Engineering an antibody Fv against a Bacteroidales SmpA/OmlA domain protein

The target is a SmpA/OmlA domain-containing lipoprotein from Bacteroidales, and the sequence used may represent just one domain of it. Its binding site combines a loop, the helices on either side, and neighbouring strands.

Target: MKKIFFAFLVAFTLAACGPVYNTQLKQVELGMTQREIVSLMGDKYSVVDQRSNGDQTLEYVDKFKNHWYFVFVNGQLNKWYKETEK

Starting Fv: VH: EVQLVESGGGLVQPGGSLRLSCAASGFTISKRFIHWVRQAPGKGLEWVGLINGRTGNTIYDPKFQDRATISADNSKNTAYLQMNSLRAEDTAVYYCARIEILDDNYWGQGTLVTVSS VL: DIQMTQSPSSLSASVGDRVTITCRASRDINNGLNWYQQKPGKAPKVLIYYTSELGEGVPSRFSGSGSGTDYTLTISSLQPEDFATYYCLQIFSVPLTFGQGTKVEIK

The predicted pose of the binder on its target:
């Protein structure tokens, strides 16, 4: 009983941790700068594509293992999308 | 109440220029994106471009890139579309709009530009 | 650039009919699609944003669905005020692109 309760409490707190981006994603607009996206989404991103002309793609991973990609062209958000892990 | 009101349309000769205004009320343009969309008589809708009100940065459909300039005056809460080297095919009703990805839209009533000799 | 193709280009229908309009994107647009209604001499009015979200004040007889490249606007029971031209717009990437429109006429 105590071990099950402790494991449940730990699993519950771990499941509640990690970023959730629902409110922030509602404010994303095409044409935002990288600075604007980072100000909105925070600094816990990875650069997953970097082109020689300076274009780049940022990745945010939420607590549900959705991967959110933000694709910048000429320093402006060209598109963004979600991919869910298998 | 969010409103957008276009003005500045009219008759222009080919090769001329025109500046359209988009006066905003009920929100501050400096915190939003304003889009310009046009519609030739009897034709469909065509996206011209956008301005980021916060930064002043713009994006255009490539077909307008060399002839259109979108700007904003935050002190007047107004966006502008300047069209140069106008041709007959630029005859259209021009709309400004807030087109937000995960939220509602707001459109002005449009202003007619007629390019004719 | 993403091309948007609407079907049909026009249709005739009676009050009370179920009307379905489709929009196909030339590539996956990740649900980034709006539907607009336009009456003659008027600005477009958003009906549906982001595939399925009802615009403010829009009657519940309008619904949107789809994913990937294929999207649908449905009017469950056509009303006299619904005779108009309908447009889709992809808002997934710049440049934004409209479908060519679907005119819904009285039969």
């Amino acid at each position: 009983m105590k071990k099950i309760f402790f494991a449940f409490l730990v699993a519950f707190t771990l499941a509640a941790c990690g970023p959730v981006y629902n409110t922030q994603l509602k404010q994303v607009e095409l044409g935002m700068t990288q600075r604007e996206i980072v100000s909105l989404m925070g600094d816990k991103y990875s650069v997953v594509d970097q082109r020689s002309n300076g274009d780049q793609t940022l990745e945010y991973v939420d607590k549900f293992k959705n991967h959110w990609y933000f694709v910048f062209v000429n320093g402006q958000l060209n598109k963004w999308y979600k991919e869910t892990e298998k | 109440e969010v409103q957008l009101v276009e003005s500045g349309g009219g008759l222009v000769q080919p090769g001329g220029s025109l500046r359209l205004s988009c006066a905003a009320s009920g929100f501050t343009i400096s915190k939003r994106f304003i889009h310009w969309v046009r519609q030739a008589p009897g034709k469909g809708l065509e996206w011209v471009g956008l301005i980021n009100g916060r930064t002043g940065n713009t994006i255009y459909d490539p077909k307008f890139q060399d002839r259109a300039t979108i700007s904003a005056d935050n002190s007047k809460n107004t966006a502008y579309l300047q069209m140069n080297s106008l041709r007959a095919e630029d005859t259209a009703v021009y709309y400004c709009a807030r087109i937000e990805i995960l939220d509602d839209n707001y459109w002005g009533q449009g202003t007619l530009v007629t390019v004719s000799s | 650039d993403i091309q948007m193709t609407q079907s049909p280009s026009s249709l005739s229908a009676s009050v009370g009919d179920r009307v379905t309009i489709t929009c196909r994107a030339s590539r996956d647009i990740n649900n980034g699609l709006n539907w607009y209604q336009q009456k003659p001499g008027k600005a477009p009015k958003v009906l549906i944003y982001y595939t399925s979200e009802l615009g403010e004040g829009v009657p519940s007889r309008f619904s949107g669905s789809g994913s990937g490249t294929d999207y649908t606007l449905t009017i469950s029971s056509l009303q006299p005020e619904d005779f108009a031209t309908y447009y889709c717009l992809q808002i997934f990437s710049v440049p934004l692109t409209f479908g060519q429109g679907t005119k819904v006429e009285i039969k």

Nothing here is measured: every structure and every effect on binding is a computed prediction. Residues are numbered sequentially along each chain, without an antibody numbering scheme. Those labelled heavy-chain or light-chain belong to the Fv, and all others to the target.

At the start, the heavy chain covers the loop from Glu29 to Met32 and reaches Lys26, Glu36, Gln76 and Trp80. The light chain lies mainly along the strand from Asn78 to Tyr81. Each variant is built on the current lead, the best design so far, and compared with it.

Variant 1. In heavy-chain F33Y/E100Q, the original phenylalanine packs on Glu29, Gly31 and Met32, while the glutamate sits against the like-charged Glu29. These changes are expected to weaken the complex greatly. No reliable binding pose emerges, so the contacts offer no explanation and neither change can be singled out. The starting design remains the current lead.

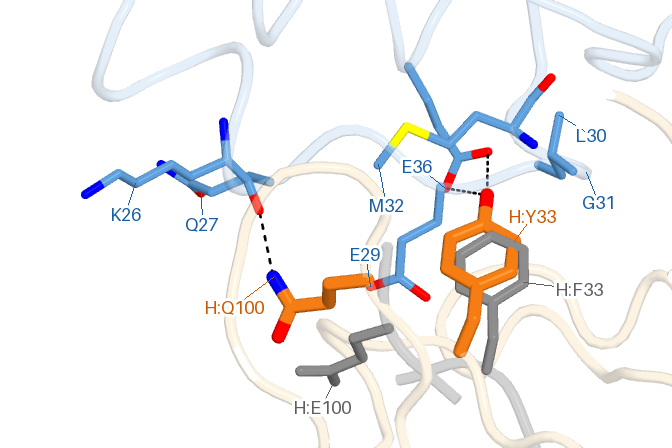
Heavy-chain F33Y/E100Q near Glu29, Gly31 and Met32, with old side chains gray, new ones orange and target residues blue. In every panel, a dashed line is a polar contact in that particular model; a bond that most other predictions lack is treated as absent in the text.

Variant 2. Heavy-chain R54P/I99M replaces an arginine that forms a salt bridge with Glu36 and an isoleucine that grazes Glu29. This Fv should bind about as avidly as the current lead, which is retained. Both new residues make only marginal contact, while heavy-chain Asn52 gains a hydrogen bond to the Gly31 backbone. The salt bridge may be dispensable, or its loss may be offset.

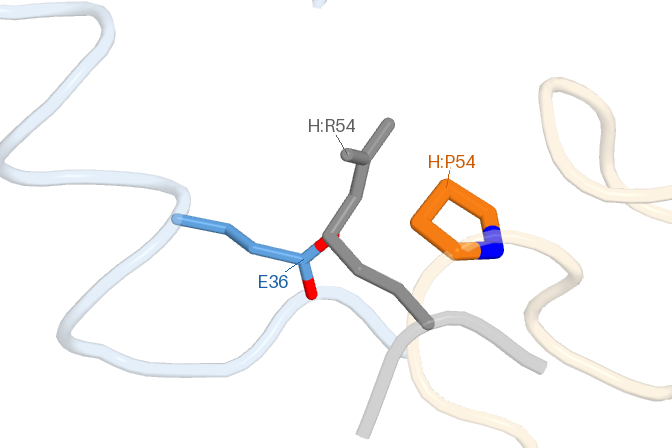
Heavy-chain R54P beside Glu36.

Variant 3. Heavy-chain F33T/light-chain I91V alters the phenylalanine lying over Glu29, Gly31 and Met32, and an isoleucine at the fringe of Leu30. We would expect stronger binding, and this becomes the current lead. The threonine hydrogen-bonds to Glu29 and the Leu30 backbone, while the valine remains marginal. Heavy-chain Arg32 gains a salt bridge to Glu29, although heavy-chain Ile101 loses its hold there. A small hydroxyl-bearing residue probably suits the loop's polar groups better than a ring, though neither change is tested alone.

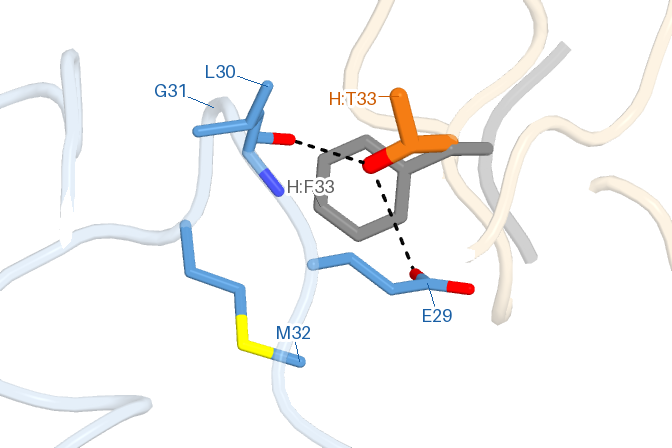
Heavy-chain F33T with Glu29, Leu30, Gly31 and Met32.

Variant 4. Heavy-chain L102S/light-chain N30R replaces a leucine packed on Leu25, Lys26 and Trp80, and an asparagine that touches Tyr81 and hydrogen-bonds to the Lys82 backbone. Predicted binding trails that of the current lead. The serine makes no lasting contact, and the arginine trades the hydrogen bond for a salt bridge with Glu83. That charge pair apparently cannot repay the lost hydrophobic packing and backbone bond.

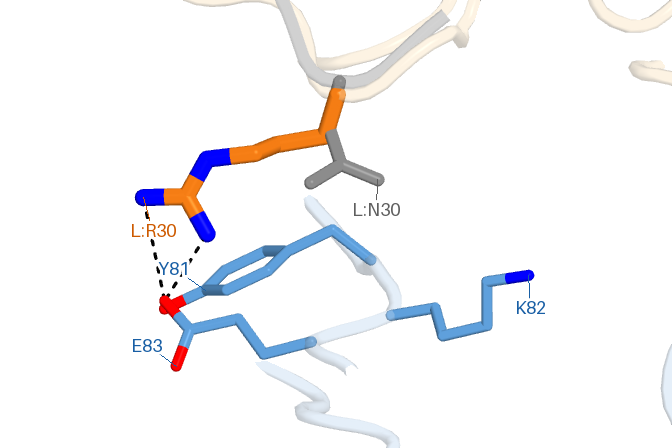
Light-chain N30R with Tyr81, Lys82 and Glu83.

Variant 5. In heavy-chain N57T/light-chain V94M, the asparagine only brushes the target's Thr33 and Gln76, whereas the valine packs on Asn78 and pairs with its backbone. The changes make modelled binding much weaker. The threonine hydrogen-bonds to Gln76, and the methionine keeps the pairing and reaches Leu30. However, heavy-chain Thr33, Leu50 and Asn52 all lose contacts with Leu30 or Gly31, suggesting that the new residues disturb the fit against the loop.

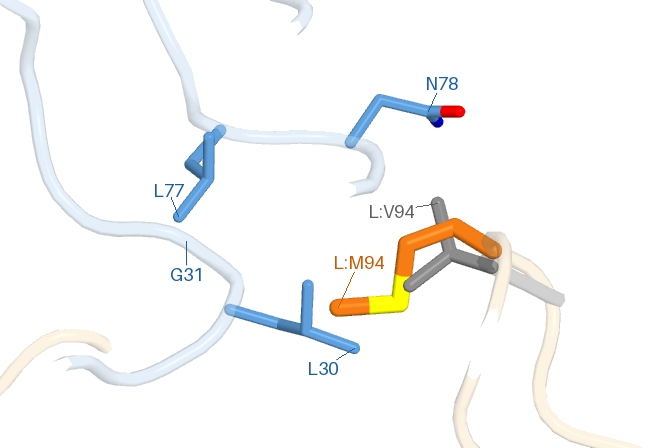
Light-chain V94M with Leu30 and Asn78.

Variant 6. Heavy-chain N57K/light-chain F92W changes the same peripheral asparagine and a phenylalanine resting on Lys79 and Tyr81. The pair is expected to weaken the complex. The lysine packs on Gln76 and hydrogen-bonds to the Asn74 backbone, and the tryptophan keeps both of the phenylalanine's partners. These contacts do not account for the decline.

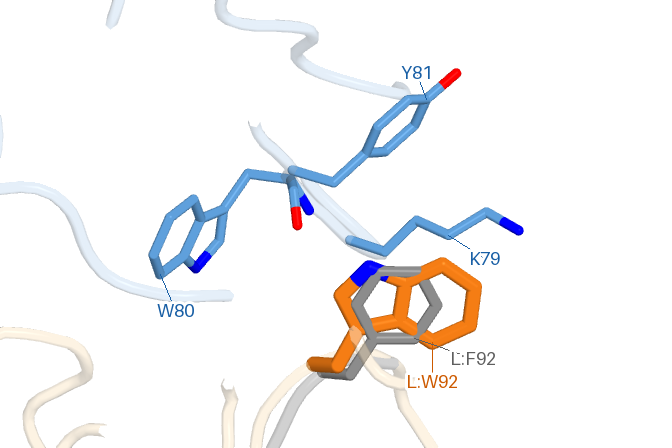
Light-chain F92W with Lys79, Trp80 and Tyr81.

Variant 7. Heavy-chain L102G/light-chain F92W alters the leucine on Leu25, Lys26 and Trp80 together with the phenylalanine on Lys79 and Tyr81. This Fv should bind far less avidly than the current lead. The tryptophan adds hydrogen bonds to the Trp80 backbone, but the glycine merely skims Lys26, and heavy-chain Ile101 leaves Leu30. Glycine probably leaves the hydrophobic patch uncovered and may also loosen CDR-H3.

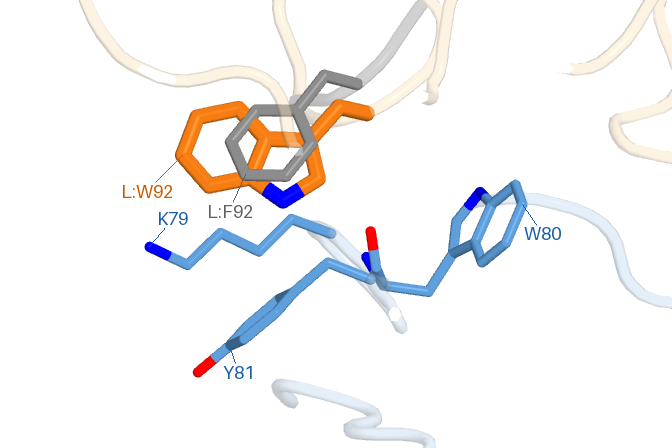
Light-chain F92W against the strand from Lys79 to Tyr81.

Variant 8. Heavy-chain T28A/L102F changes a threonine with no stable target contact and, again, the leucine on Leu25, Lys26 and Trp80. We would expect stronger binding, so both changes pass into the current lead. The alanine stays clear of the target. The phenylalanine packs on Leu25, Trp68 and Trp80, and neighbouring heavy-chain Ile101 gains Val28 and Glu29. The ring is the likelier contributor, since it can reach both tryptophans with a wholly nonpolar surface.

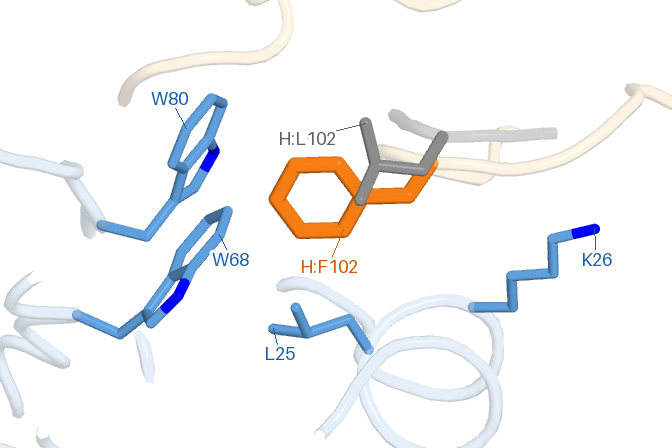
Heavy-chain L102F with Leu25, Lys26, Trp68 and Trp80.

Variant 9. Heavy-chain G56R/F102G replaces a glycine that makes no regular target contact and the phenylalanine on Leu25, Trp68 and Trp80. Predicted binding falls far behind that of the current lead. The arginine finds no partner, and the new glycine only grazes Lys26. As in variant 7, stripping away this hydrophobic side chain is the probable cause, although the arginine may contribute.

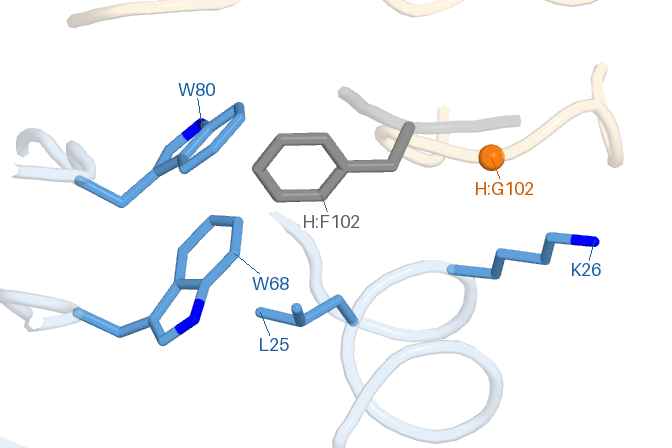
Heavy-chain F102G with Leu25, Trp68 and Trp80.

Variant 10. In heavy-chain L50F/F102Y, the original leucine packs on Leu30, and the phenylalanine on Leu25 and the two tryptophans. The changes make computed binding much weaker. The new phenylalanine extends to Gly31, while heavy-chain Thr33 and Asn52 lose contacts with that loop. The tyrosine touches Lys26 in place of Trp68. Crowding at the loop and a hydroxyl ill suited to the hydrophobic patch are both plausible causes.

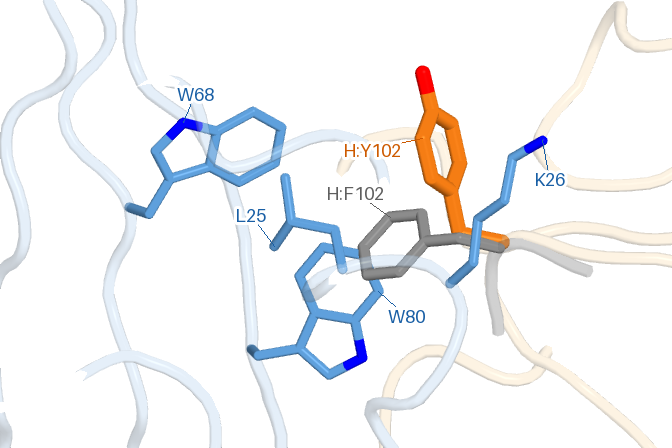
Heavy-chain F102Y with Leu25, Lys26, Trp68 and Trp80.

Variant 11. Light-chain G32P/F92Y changes a glycine at the edge of Trp80 and a phenylalanine that now packs along Lys79, Trp80 and Tyr81 and pairs with the Trp80 backbone. The complex is expected to weaken greatly. The proline has no persistent contact, and the tyrosine keeps only Lys79 and Tyr81. Proline's rigid backbone or the added hydroxyl may shift the light chain away from Trp80.

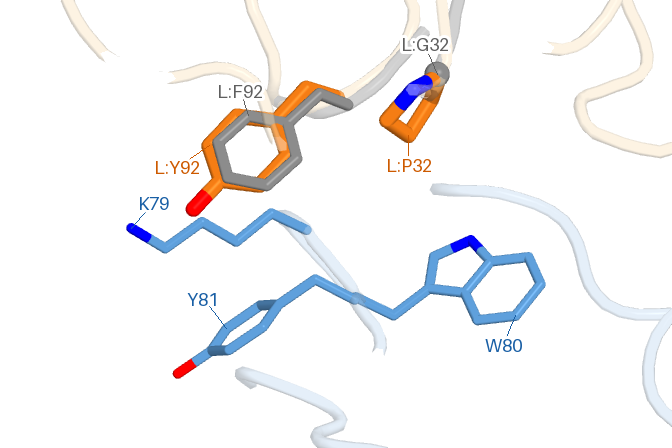
Light-chain G32P/F92Y with Lys79, Trp80 and Tyr81.

Variant 12. Heavy-chain I101L/D103I replaces an isoleucine touching Val28, Glu29, Leu30 and Trp80, and an aspartate lying against Lys26. This Fv should bind less avidly than the current lead. The leucine retains only Trp80, the new isoleucine is disengaged, and light-chain Asn30 and Val91 also lose contacts. Isoleucine's branching close to the backbone may fit the loop better than leucine's, and the aspartate's charge may complement Lys26.

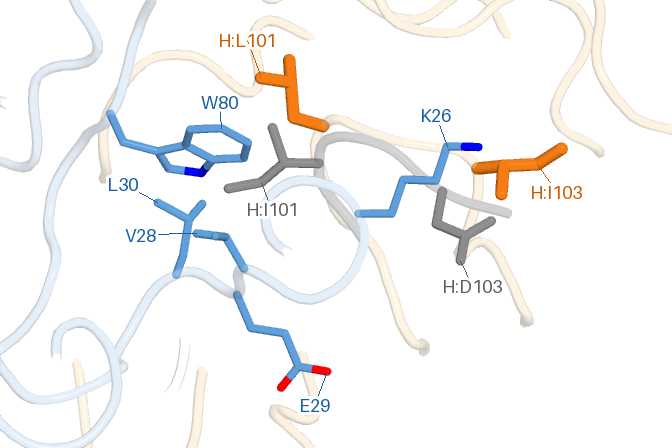
Heavy-chain I101L/D103I with Lys26, Val28, Glu29, Leu30 and Trp80.

Variant 13. In light-chain N30G/V91M, the asparagine packs from Trp80 to Lys82 and hydrogen-bonds to the Lys82 backbone, while the valine's backbone bonds to Trp80. We would expect binding to be weaker than the current lead's. The methionine preserves its backbone bond, but the glycine scarcely reaches Trp80. Loss of the asparagine's grip on the strand is the likelier cause, consistent with variant 4.

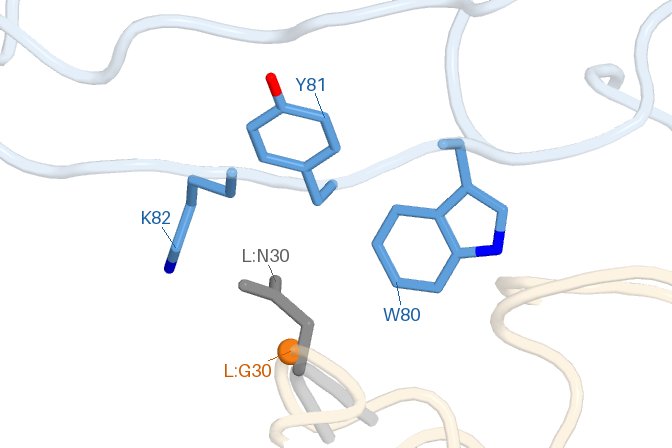
Light-chain N30G with Trp80, Tyr81 and Lys82.

Variant 14. Heavy-chain N52I/R54H replaces an asparagine hydrogen-bonded to Glu36 and the Gly31 backbone, and the arginine paired with Glu36. Predicted binding lags far behind that of the current lead. The isoleucine packs on Gly31 and Met32 without hydrogen bonds, and the histidine hardly meets Glu36. Because variant 2 tolerates losing the salt bridge, suspicion falls mainly on the missing asparagine amide.

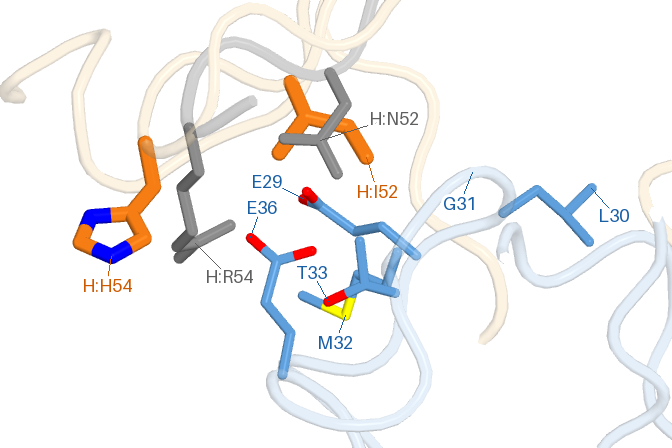
Heavy-chain N52I/R54H with Gly31, Met32 and Glu36.

Variant 15. Heavy-chain F102Y/light-chain F92E changes two phenylalanines, the first on Leu25, Trp68 and Trp80, the second along Lys79 to Tyr81. This makes modelled binding much weaker. The tyrosine touches only Lys26. The glutamate keeps the backbone pairing and forms a salt bridge with Lys79, but no longer packs on Trp80 or Tyr81. An exposed charge pair seems a poor exchange for so much aromatic contact.

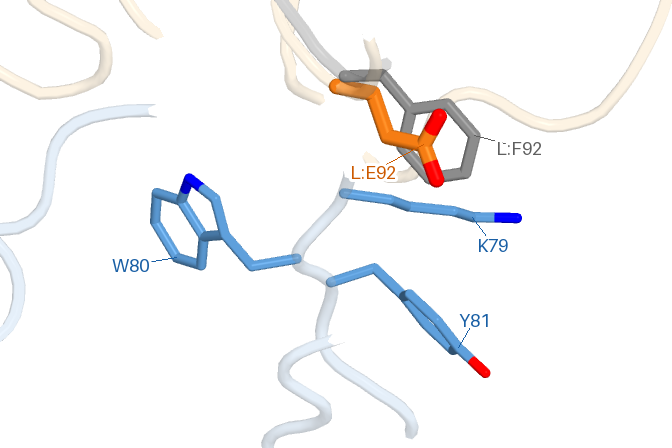
Light-chain F92E with Lys79, Trp80 and Tyr81.

Variant 16. Heavy-chain L50W/F102W alters the leucine on Leu30 and the phenylalanine on Leu25, Trp68 and Trp80. The pair is expected to weaken the complex greatly. The first tryptophan adds Gly31 and a hydrogen bond to Gln76, and the second adds Val28 and Phe70. Yet heavy-chain Thr33 loses a hydrogen bond to Glu29, and heavy-chain Ile101 loses Val28 and Glu29. The bulky rings probably gain their contacts by displacing their neighbours.

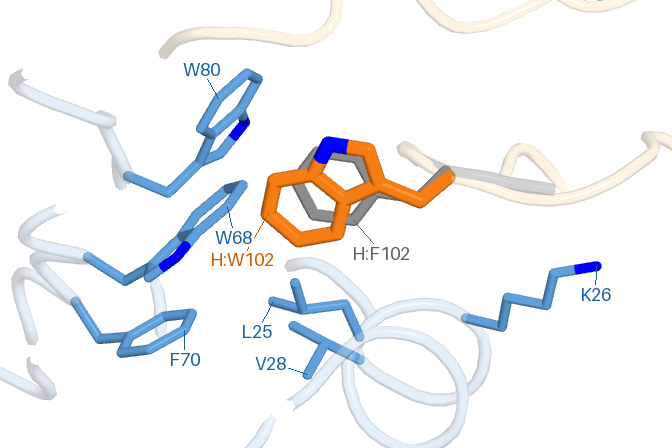
Heavy-chain F102W with Leu25, Val28, Trp68, Phe70 and Trp80.

Variant 17. Heavy-chain F102L/D103G restores leucine in place of the ring on Leu25, Trp68 and Trp80, and replaces the aspartate beside Lys26. This Fv should bind less avidly than the current lead. The leucine returns to Leu25, Lys26 and Trp80 without reaching Trp68, and the glycine makes no sustained contact. This supports the reading of variant 8, although losing the aspartate may also matter.

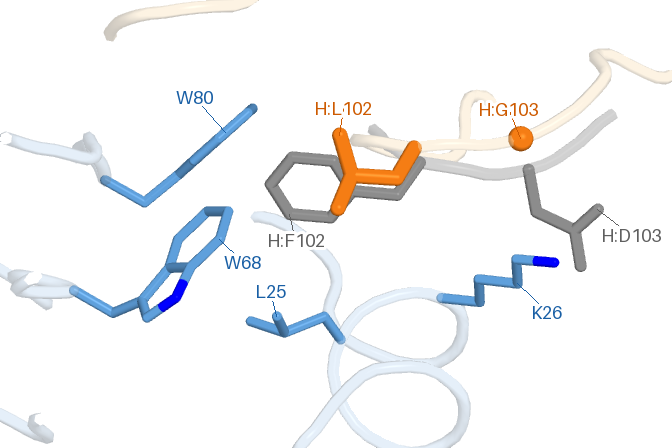
Heavy-chain F102L/D103G with Leu25, Lys26, Trp68 and Trp80.

Variant 18. In heavy-chain E100F/light-chain V94H, the glutamate lies against the like-charged Glu29, and the valine packs on Leu30 and Asn78 and pairs with the Asn78 backbone. We would expect much weaker binding. The phenylalanine packs on Gln27 and Glu29. The histidine hydrogen-bonds to Asn78 but loses Leu30 and the backbone pairing. As in variant 5, a larger residue here may unsettle the loop contacts, outweighing any relief of charge repulsion.

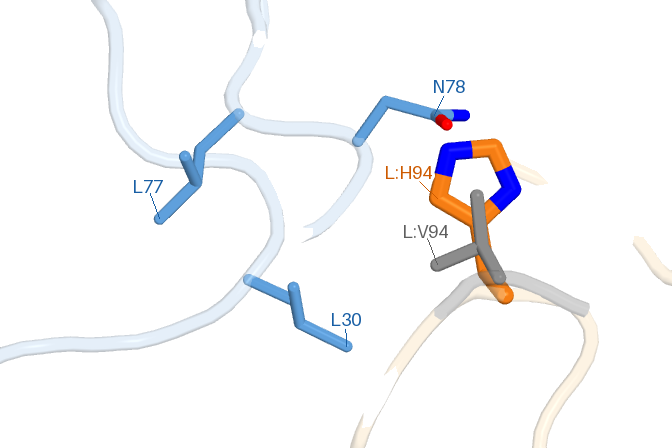
Light-chain V94H with Leu30, Leu77 and Asn78.

The best design overall is variant 8, carrying heavy-chain T28A/F33T/L102F and light-chain I91V. Its interface is modelled with confidence, and it is predicted to bind far more strongly than the starting Fv.

Final Fv: VH: EVQLVESGGGLVQPGGSLRLSCAASGFAISKRTIHWVRQAPGKGLEWVGLINGRTGNTIYDPKFQDRATISADNSKNTAYLQMNSLRAEDTAVYYCARIEIFDDNYWGQGTLVTVSS VL: DIQMTQSPSSLSASVGDRVTITCRASRDINNGLNWYQQKPGKAPKVLIYYTSELGEGVPSRFSGSGSGTDYTLTISSLQPEDFATYYCLQVFSVPLTFGQGTKVEIK

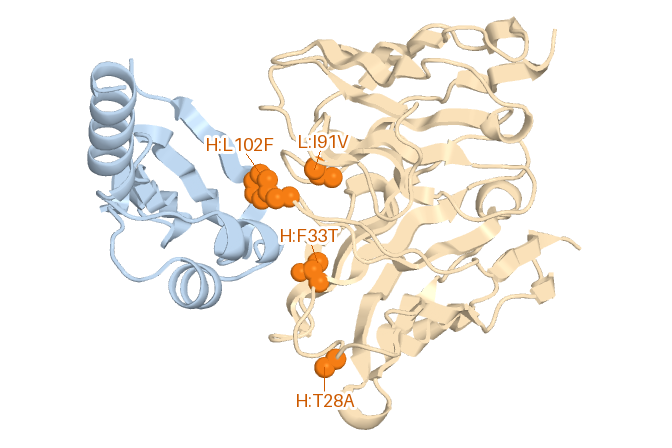
The final complex, with the target pale blue, the Fv pale orange and side chains that differ from the start as orange spheres.

Because the changes come in pairs, the preferences at single positions are inferences. Along the loop from Glu29 to Gly31, and at Glu36, the predictions favor compact hydrogen-bonding side chains, namely heavy-chain Thr33 and Asn52, with heavy-chain Arg32 countering the charge of Glu29. They favor aliphatic residues of modest size around Leu30: heavy-chain Leu50 and Ile101, and light-chain Val94. The patch formed by Leu25, Trp68 and Trp80 appears best served by heavy-chain Phe102, with heavy-chain Asp103 beside Lys26. On the strand from Asn78 to Lys82, they favor light-chain Phe92 for aromatic packing, light-chain Asn30 for its bond to the Lys82 backbone, and intact backbone pairing with Asn78 and Trp80.

The predictions disfavor small or polar residues over the hydrophobic patch, tyrosine or tryptophan in place of either key phenylalanine, and added bulk around Leu30. They also argue against trading packing or backbone hydrogen bonds for peripheral salt bridges.